Side-chain replacements in a nanobody designed against TrbM

The target was the TrbM protein from Halomonadaceae: MRFFILIAGLFAAPFAMGQDLPRYDPEAYCQADTDSNSLYNLCIDDEQHYYDALRQRWSDVPADIKRYCIDDNQAGTGRPSYSMLELCISDEVDAAENESSFSFD

The starting nanobody, numbered sequentially along the chain like the target, was: QVQLVESGGGLAKPGGSLRLSCVATGTIISEYLVGWYRQAPGKDRELVAEITPYGTINYADSVKGRFTISRDDAKNAVYLQMSDLKSEDTAVYYCNILGRLRTRRGPIVDDYWGQGTRVTVSS

In silico complex, binder last:
């Protein structure tokens, strides 16, 4: 069944616009995070909030920042999460907009 | 350092009213679950009322309809309006904030308590 190869989108899009917003598992992430019902609920609420924020801004995030933050989020010892992805995205965008400089004079 | 300072406790007669205030310094409470707990002598500490960062409010059954929690994030404060006070409301009341803060090394749990303010309801 190759007709979609639908590959129609075959090449380009991923590299031209960067990676798509990943599909994580917030329930698994928050379950592993704590045994507390209150902290689990806070975790889920955060995941929903940051997923929504990421959806709204994702197309405006530079592709290299997407790649870095997705990889950084997966290199951790826990499960990936939208809350930690959004933190990385926001920090990296802010850093890119506010570059530090060094001078010997 | 995070500090929570309760005020507004004291003596009340049955049927009376008191307003408790809790002001936080050293952090911004807008992202926290904030609440009031109470502990009567010889009893476990119990939830009285809480309000989430998203505005959802929960009350203990024993205080529903009599107490009202509110938050003012601009003033970094949380309040408990207590009306129709009863002798069983006698306790030390504690302000609590519970947060899950993101750091680059992962989330950390912030769980801060005030020193408490005493409420005594007696005729």
């Amino acid at each position: 069944m190759r007709f979609f190869i639908l590959i129609a989108g075959l090449f380009a899009a991923p590299f031209a616009m960067g990676q798509d917003l990943p599909r994580y598992d917030p329930e698994a992430y928050c379950q592993a995070d704590t045994d507390s019902n209150s902290l689990y609920n806070l975790c889920i609420d955060d995941e929903q909030h940051y997923y929504d924020a990421l959806r709204q801004r994702w197309s405006d995030v530079p592709a290299d920042i997407k790649r870095y933050c997705i990889d950084d989020n997966q290199a951790g010892t826990g499960r990936p999460s939208y809350s930690m992805l959004e933190l990385c995205i926001s920090d990296e965008v802010d850093a890119a907009e506010n570059e530090s400089s060094f001078s010997f004079d | 350092q995070v500090q929570l300072v309760e005020s507004g406790g004291g003596l009340a007669k049955p049927g009376g009213s008191l307003r408790l205030s809790c002001v936080a310094t050293g952090t911004i409470i807008s992202e926290y679950l904030v609440g009031w707990y109470r502990q009567a002598p010889g009893k476990d500490r119990e939830l009285v009322a809480e309000i989430t960062p998203y505005g959802t409010i929960n009350y203990a059954d024993s205080v529903k309809g009599r107490f009202t929690i509110s938050r003012d994030d601009a003033k970094n404060a949380v309040y408990l309006q207590m009306s129709d006070l009863k002798s069983e409301d006698t306790a030390v009341y504690y302000c609590n904030i519970l947060g899950r803060l993101r750091t680059r090394r992962g989330p950390i749990v912030d769980d801060y308590w005030g020193q408490g303010t005493r409420v005594t309801v007696s005729s």

All structures and binding effects described here are computed predictions, not experimental measurements.

In comparison to the starting design, the binder carrying Arg104→Lys and Asp111→Glu showed a gain in predicted affinity. In CDR3, Lys104 kept the arginine's salt bridge to the target's Asp91 but no longer packed on Leu87. Position 111 made no steady contact with either side chain. Elsewhere, binder Leu33 and Glu50 settled against the target's Ser38, and binder Thr52 gained a hydrogen bond to Asp45, so the benefit may have been indirect. This variant became the reference, the best design so far and the basis for further replacements.

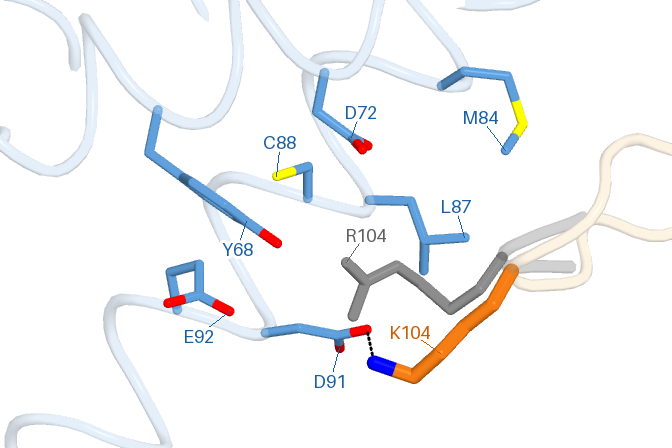
Arg104→Lys is shown with the old side chain in gray, the new one in orange and target residues, including Leu87 and Asp91, in blue. Throughout, dashed lines are the polar contacts of just the one model drawn; the text goes by what most predictions agree on, which may be fewer bonds.

The pair Tyr54→Val and Arg100→Leu was predicted to be strongly affinity-reducing. In the reference, Tyr54 of CDR2 lay against the target's Asp45, Asp46 and His49 and hydrogen-bonded to Asp46. Arg100 of CDR3 formed salt bridges with the target's Asp33 and Asp46, hydrogen-bonded to Tyr29 and packed on Leu42 and Cys43. Valine and leucine can supply none of those polar side-chain interactions, although no reliable complex emerged to show what happened.

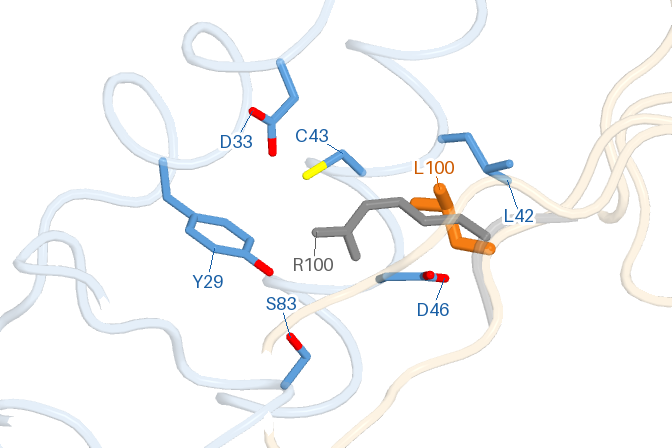
Arg100→Leu is shown with the target's Tyr29, Asp33, Leu42, Cys43 and Asp46.

The Ile28→Asp and Tyr54→Asn variant was predicted to bind about as well as the reference, which stayed in place. Position 28, in CDR1, had no lasting target contact before or after. Asn54 gave up the tyrosine's contacts with the target's Asp46 and His49, but still packed on Asp45 and made a backbone hydrogen bond to it. Binder Thr56 lost its own bond to Asp45. An aromatic ring at position 54 thus seemed dispensable, at least alongside Asp28.

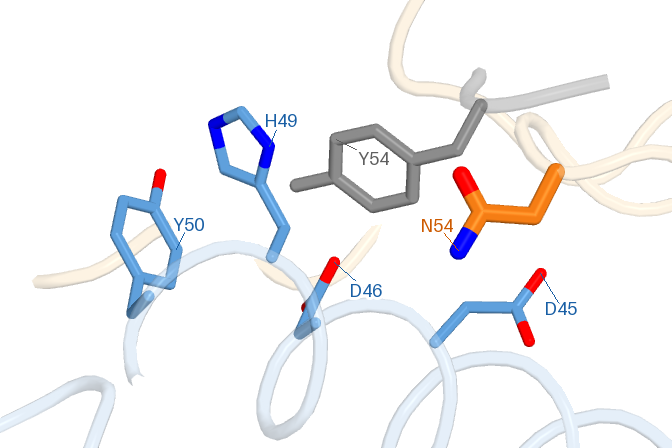
Tyr54→Asn is shown with the target's Asp45, Asp46 and His49.

Modelled binding strength for the Glu50→Leu and Arg102→Tyr variant seemed far lower than for the reference. Glu50, in CDR2, had hydrogen-bonded to the target's Ser38. Arg102, in CDR3, had packed on the target's Tyr50, Ser83 and Leu87 while bonding to the Ser83 backbone and forming a salt bridge with Glu86. Arginine suits such a site because it combines a long nonpolar stem with a charged, hydrogen-donating tip. The variant could not be placed on the target with confidence, and either replacement could have been responsible.

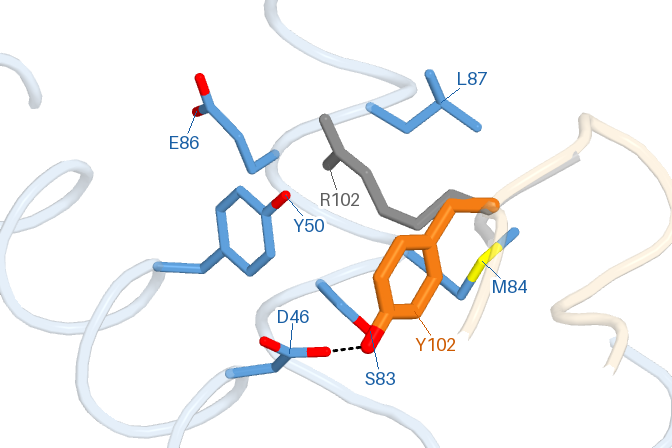
Arg102→Tyr is shown with the target's Tyr50, Ser83, Glu86 and Leu87.

For the Glu50→Asn and Arg102→Leu variant, predicted binding deteriorated. The shorter Asn50 no longer held the target's Ser38. Leu102 still packed on the target's Tyr50 and Ser83, but the Leu87 contact, the backbone hydrogen bond and the Glu86 salt bridge were gone. Leucine apparently imitated only part of the arginine's stem, though the loss at position 50 may also have mattered.

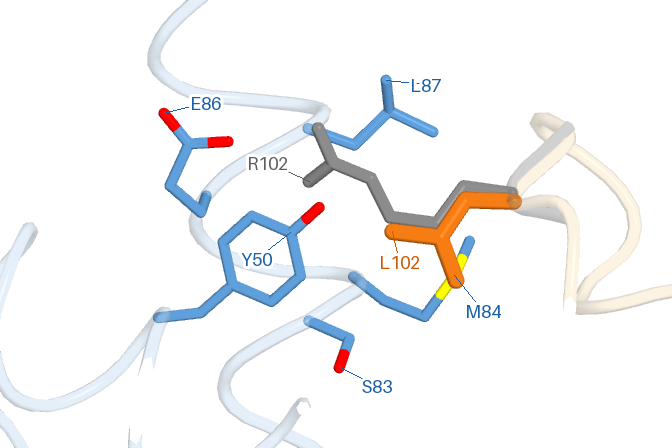
Arg102→Leu is shown with the target's Tyr50, Ser83, Glu86 and Leu87.

Compared with the reference, the binder carrying Ile28→Asp and Pro107→Val showed a gain in computed affinity. Asp28 again made no steady contact, and Val107 in CDR3 only grazed the target's Tyr29 and Met84, much as proline had. Binder Tyr37 gained a hydrogen bond to the target's Ser38 and binder Arg100 now packed on Leu39, while binder Leu33 left Ser38. Removing proline's backbone constraint may have let the loop settle differently, but the replaced residues' own contacts did not explain the gain. This variant became the reference.

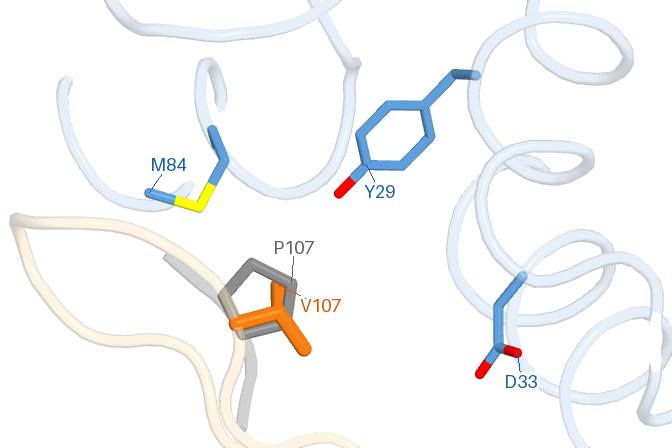
Pro107→Val is shown with the target's Tyr29, Asp33 and Met84.

Glu50→Asp with Arg102→Tyr was classed as strongly affinity-reducing in the predictions. Asp50 kept the hydrogen bond to the target's Ser38 but lost the packing there and a bond to Asn41. Tyr102 packed on the target's Asp46, Tyr50 and Ser83 and hydrogen-bonded to Asp46, yet gave up the arginine's bonds to Tyr50, Ser83 and Glu86 and its contact with Leu87. The large loss, despite a conservative change at position 50, suggested that a neutral ring was a poor substitute for Arg102.

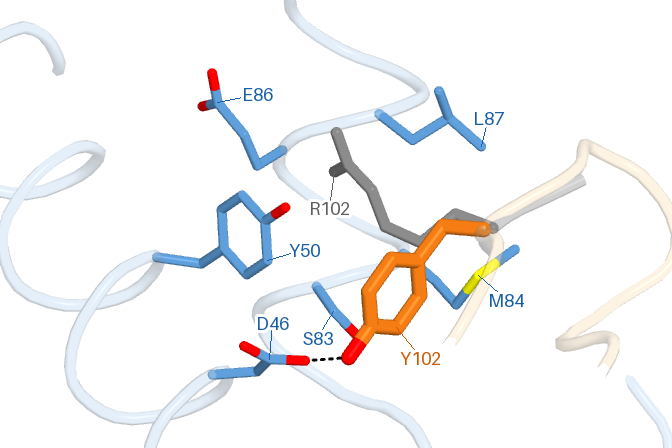
Arg102→Tyr is shown with the target's Asp46, Tyr50, Ser83 and Glu86.

The Tyr54→Asn and Arg100→Phe variant was expected to bind the target worse. Asn54 contacted the target's Asp45 as it had earlier. Phe100 preserved the arginine's packing on the target's Leu39, Leu42 and Cys43, but could not form its hydrogen bond to Tyr29 or its salt bridge to Asp46. Since Asn54 had been tolerated in another pairing, those missing polar interactions were the likelier cause.

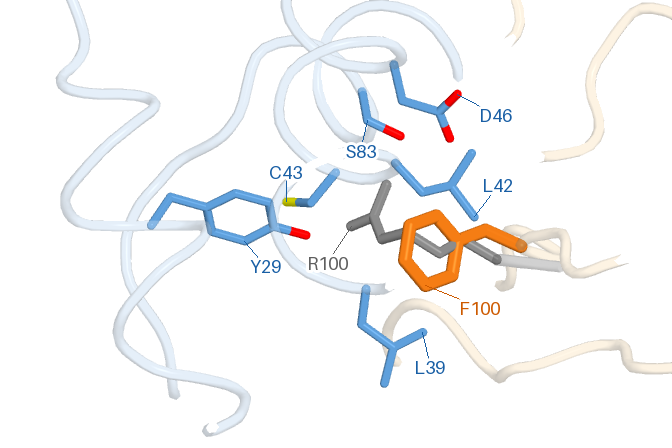
Arg100→Phe is shown with the target's Tyr29, Leu39, Leu42, Cys43 and Asp46.

Predicted binding strength for the Gly99→Ala and Arg102→Pro variant was far below that of the reference. Position 99, in CDR3, merely brushed the target's Leu42 with either residue. Pro102 lost the arginine's hydrogen bonds and salt bridge and scarcely reached the target's Ser83, Met84 and Leu87. That emptied site was a plausible cause, although both replacements also restricted the backbone and could have distorted the loop.

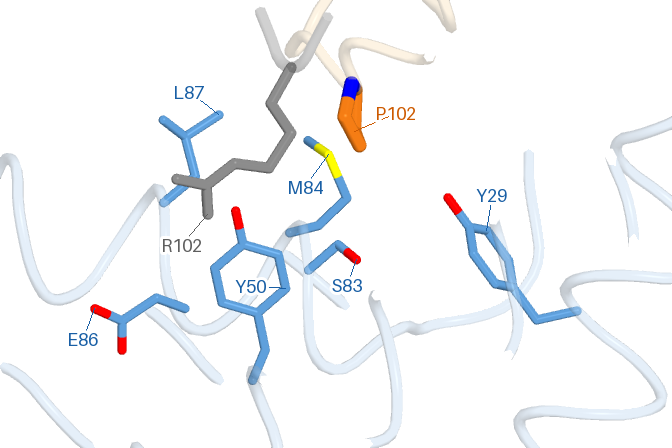
Arg102→Pro is shown with the target's Ser83, Met84, Glu86 and Leu87.

For the Tyr54→Asp and Thr103→Asn variant, modelled binding weakened. Position 103, in CDR3, stayed in marginal contact with the target's Met84 and Leu87. Asp54 packed on the target's Asp45 and made a backbone hydrogen bond to it, as asparagine had, but also brought a negative charge close to that carboxylate. Binder Thr56 lost its bond to Asp45. Given the earlier tolerance of the similarly sized asparagine, charge repulsion was a reasonable explanation.

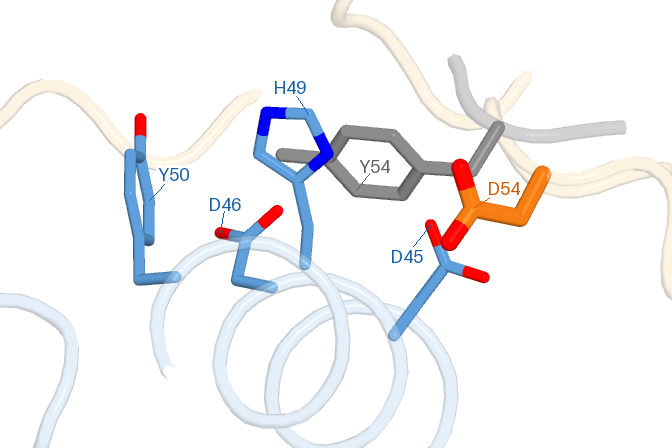
Tyr54→Asp is shown with the target's Asp45, Asp46 and His49.

In comparison to the reference, the binder carrying Glu31→Ile and Lys104→Arg showed essentially no change in predicted affinity, and neither replacement was kept. Position 31, in CDR1, had no steady contact in either form. Arg104 retained the salt bridge to the target's Asp91, added one to Glu92 and packed on Leu87. These extra contacts brought no net gain, suggesting that either positive side chain could serve here.

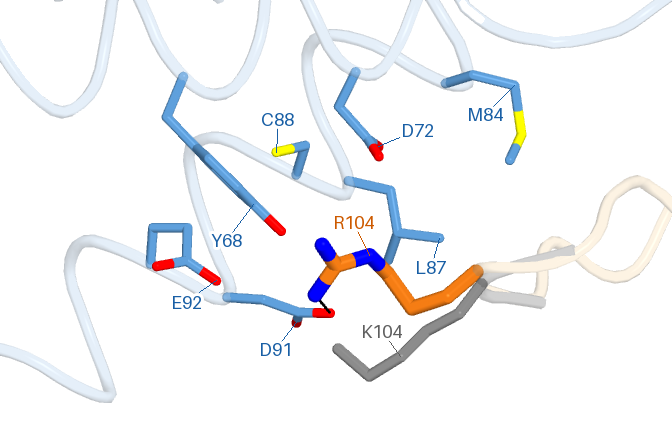
Lys104→Arg is shown with the target's Leu87, Asp91 and Glu92.

The combination of Thr56→Asp and Arg100→Trp was computed to be strongly affinity-reducing. In CDR2, Thr56 had packed on and hydrogen-bonded to the target's Asp45, whereas Asp56 only placed a like charge nearby. Trp100 spread over the target's Tyr29, Asp33, Thr34, Leu42, Cys43 and Asp46, but without the arginine's hydrogen bond or salt bridge. Binder Tyr37, Glu50 and Leu98 also lost contacts with the target's Ser38. Broader packing apparently could not offset a poorer charge match at both positions.

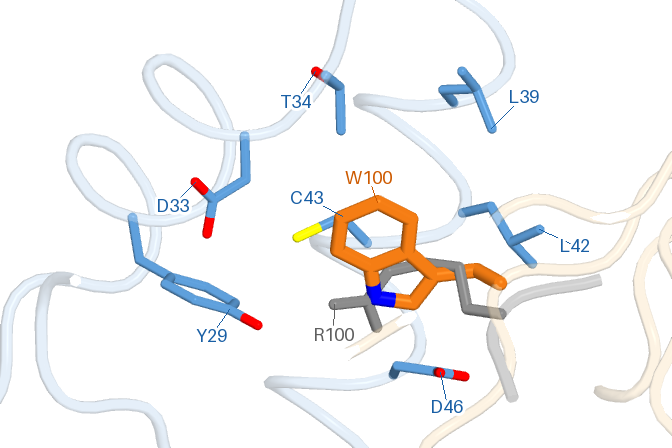
Arg100→Trp is shown with the target's Tyr29, Asp33, Thr34, Leu42, Cys43 and Asp46.

The Arg100→Val and Val109→Tyr variant was predicted to bind far worse. Of the arginine's contacts, the short Val100 retained only packing on the target's Leu42. Tyr109, in CDR3, kept the valine's contact with the target's Leu39 and added a hydrogen bond to Asp33. The loss therefore pointed more toward position 100, although the tyrosine was never tested alone.

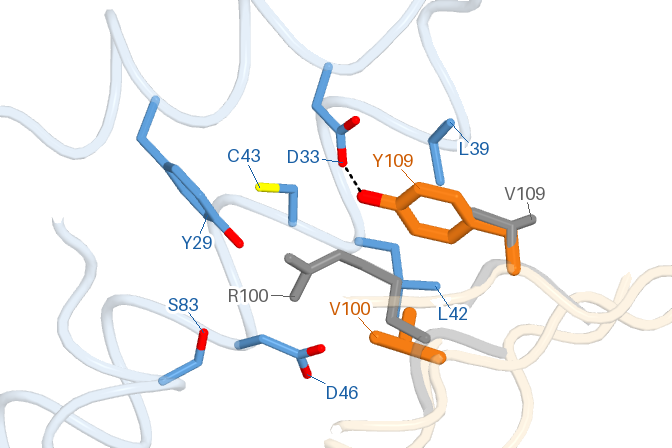
Arg100→Val and Val109→Tyr are shown with the target's Tyr29, Asp33, Leu39, Leu42 and Asp46.

Computed binding strength for the Arg100→Trp and Thr103→Leu variant seemed far lower than for the reference. No dependable binding geometry was found, so the new contacts were unknown. Thr103 had only skimmed the target's Met84 and Leu87, while Arg100 had bonded to Tyr29 and Asp46. The result fitted a need for arginine at position 100, without excluding harm from Leu103.

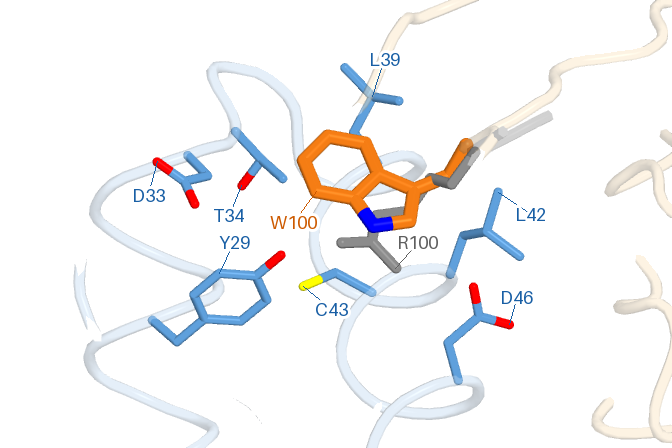
Arg100→Trp is shown with the target's Tyr29, Asp33, Leu42 and Asp46.

For the Tyr54→Val and Thr56→Asn variant, binding probably deteriorated, according to the prediction. Val54 hardly reached the target's Asp45, and Asn56 made no steady contact. Binder Thr52 also lost its hydrogen bond to Asp45, and binder Tyr37 and Glu50 loosened from the target's Ser38. Unlike Asn54, which had held on to Asp45, this pair seemed to release much of CDR2's grip on the helix.

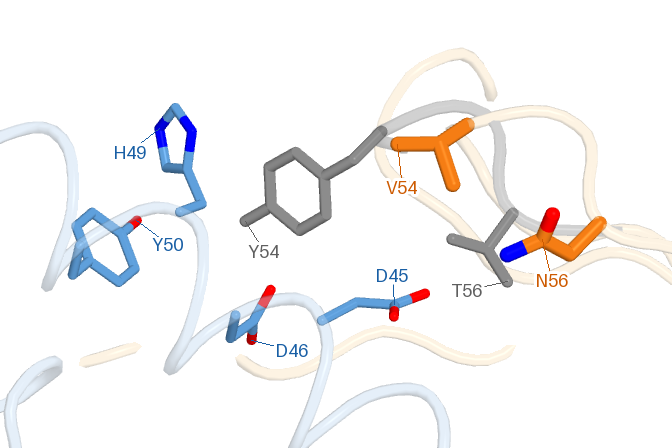
Tyr54→Val and Thr56→Asn are shown with the target's Asp45, Asp46 and His49.

Relative to the reference, the binder carrying Pro53→Tyr and Tyr54→Lys showed a gain in predicted affinity. Pro53, in CDR2, had packed only on the target's Leu42. Tyr53 kept that contact, extended across Asp45, Asp46 and His49, and hydrogen-bonded to Asp46 and to the backbone of both aspartates, largely taking over the old role of Tyr54. Lys54 packed on the target's Asp45, Gln48 and His49, with a backbone hydrogen bond to Asp45. Its charge may have suited this acidic surface, though no salt bridge appeared. Binder Thr56 lost its bond to Asp45, but the pair together came out ahead and became the reference.

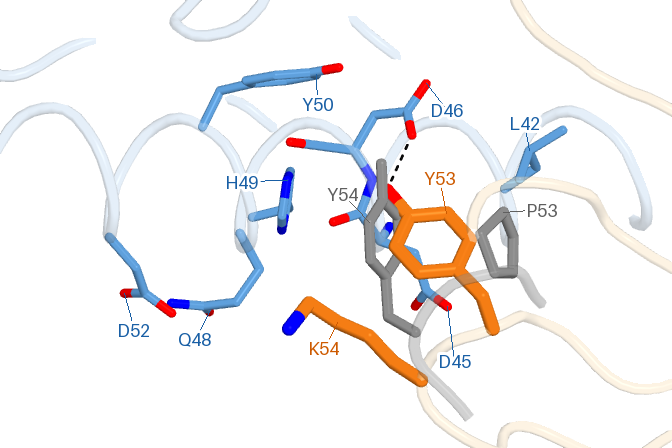
Pro53→Tyr and Tyr54→Lys are shown with the target's Leu42, Asp45, Asp46, Gln48 and His49.

Lys54→Asn with Arg102→Phe was predicted to be strongly affinity-reducing, and gave no trustworthy model of the complex. Asparagine lacked the charge and reach of the lysine that had lain along the target's Asp45, Gln48 and His49. Phenylalanine could not reproduce the arginine's bonds to the target's Tyr50, Ser83 and Glu86. Earlier results made position 102 the stronger suspect, although Asn54 had not previously been tried beside Tyr53.

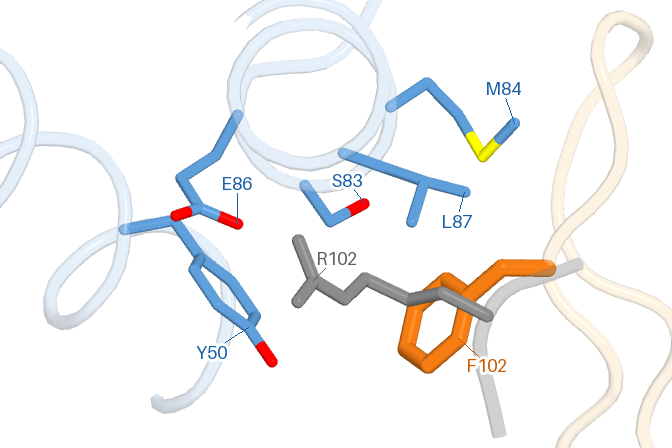
Arg102→Phe is shown with the target's Tyr50, Ser83, Glu86 and Leu87.

The Thr103→Ile and Val107→Leu variant was expected to bind the target far worse. Ile103 remained at the fringe of the target's Met84 and Leu87, like the threonine before it. Leu107 packed on Met84, which valine had only grazed along with Tyr29. These small contact changes did not account for so large a loss, and neither replacement was kept.

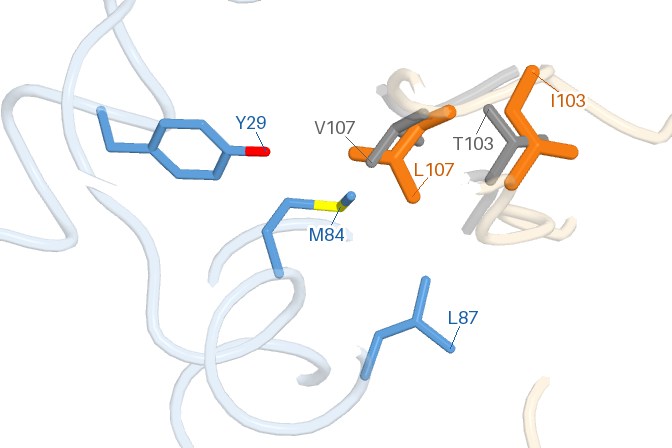
Thr103→Ile and Val107→Leu are shown with the target's Tyr29, Met84 and Leu87.

The best design overall carried Ile28→Asp, Pro53→Tyr, Tyr54→Lys, Pro107→Val, Arg104→Lys and Asp111→Glu. It was predicted to bind far better than the starting nanobody, with a confidently modelled interface.

Its sequence was: QVQLVESGGGLAKPGGSLRLSCVATGTDISEYLVGWYRQAPGKDRELVAEITYKGTINYADSVKGRFTISRDDAKNAVYLQMSDLKSEDTAVYYCNILGRLRTKRGVIVDEYWGQGTRVTVSS

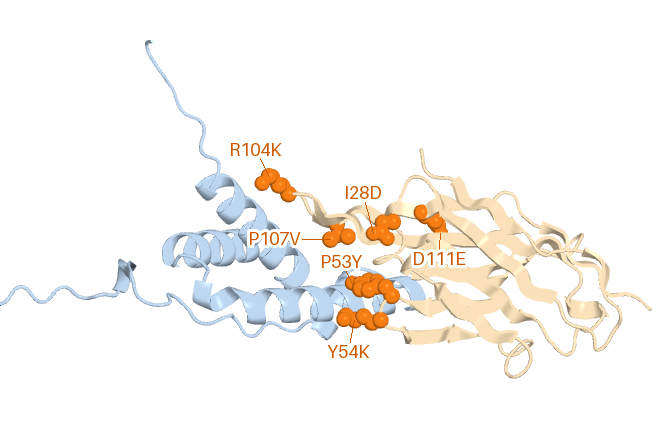
The final complex is shown with the target in pale blue, the binder in pale orange and the side chains that differ from the start as orange spheres.

The predictions favored a binder that met this acidic, helical surface with long, positively charged side chains. Binder Arg100 paired with the target's Asp33 and Asp46, and binder Arg102 with Glu86, while both also packed and made hydrogen bonds. Every variant that replaced either with an aliphatic or aromatic residue fared worse, though always alongside a second replacement. At binder position 104, either lysine or arginine served opposite the target's Asp91.

In CDR2, the predictions favored Tyr53 with Lys54 along the target's helix from Leu42 to His49, supported by Thr52 bonding to Asp45 and Glu50 to Ser38. Binder Leu33, Leu98 and Val109 provided nonpolar cover for the target's Leu39 and Leu42, and in the final model binder Glu31 hydrogen-bonded to the target's His49 and Tyr50. The changes to avoid, on these predictions, were trading Arg100 or Arg102 for neutral packing, placing aspartate at binder position 54 or 56 beside the target's Asp45, and enlarging positions 103 and 107 together with hydrophobic side chains.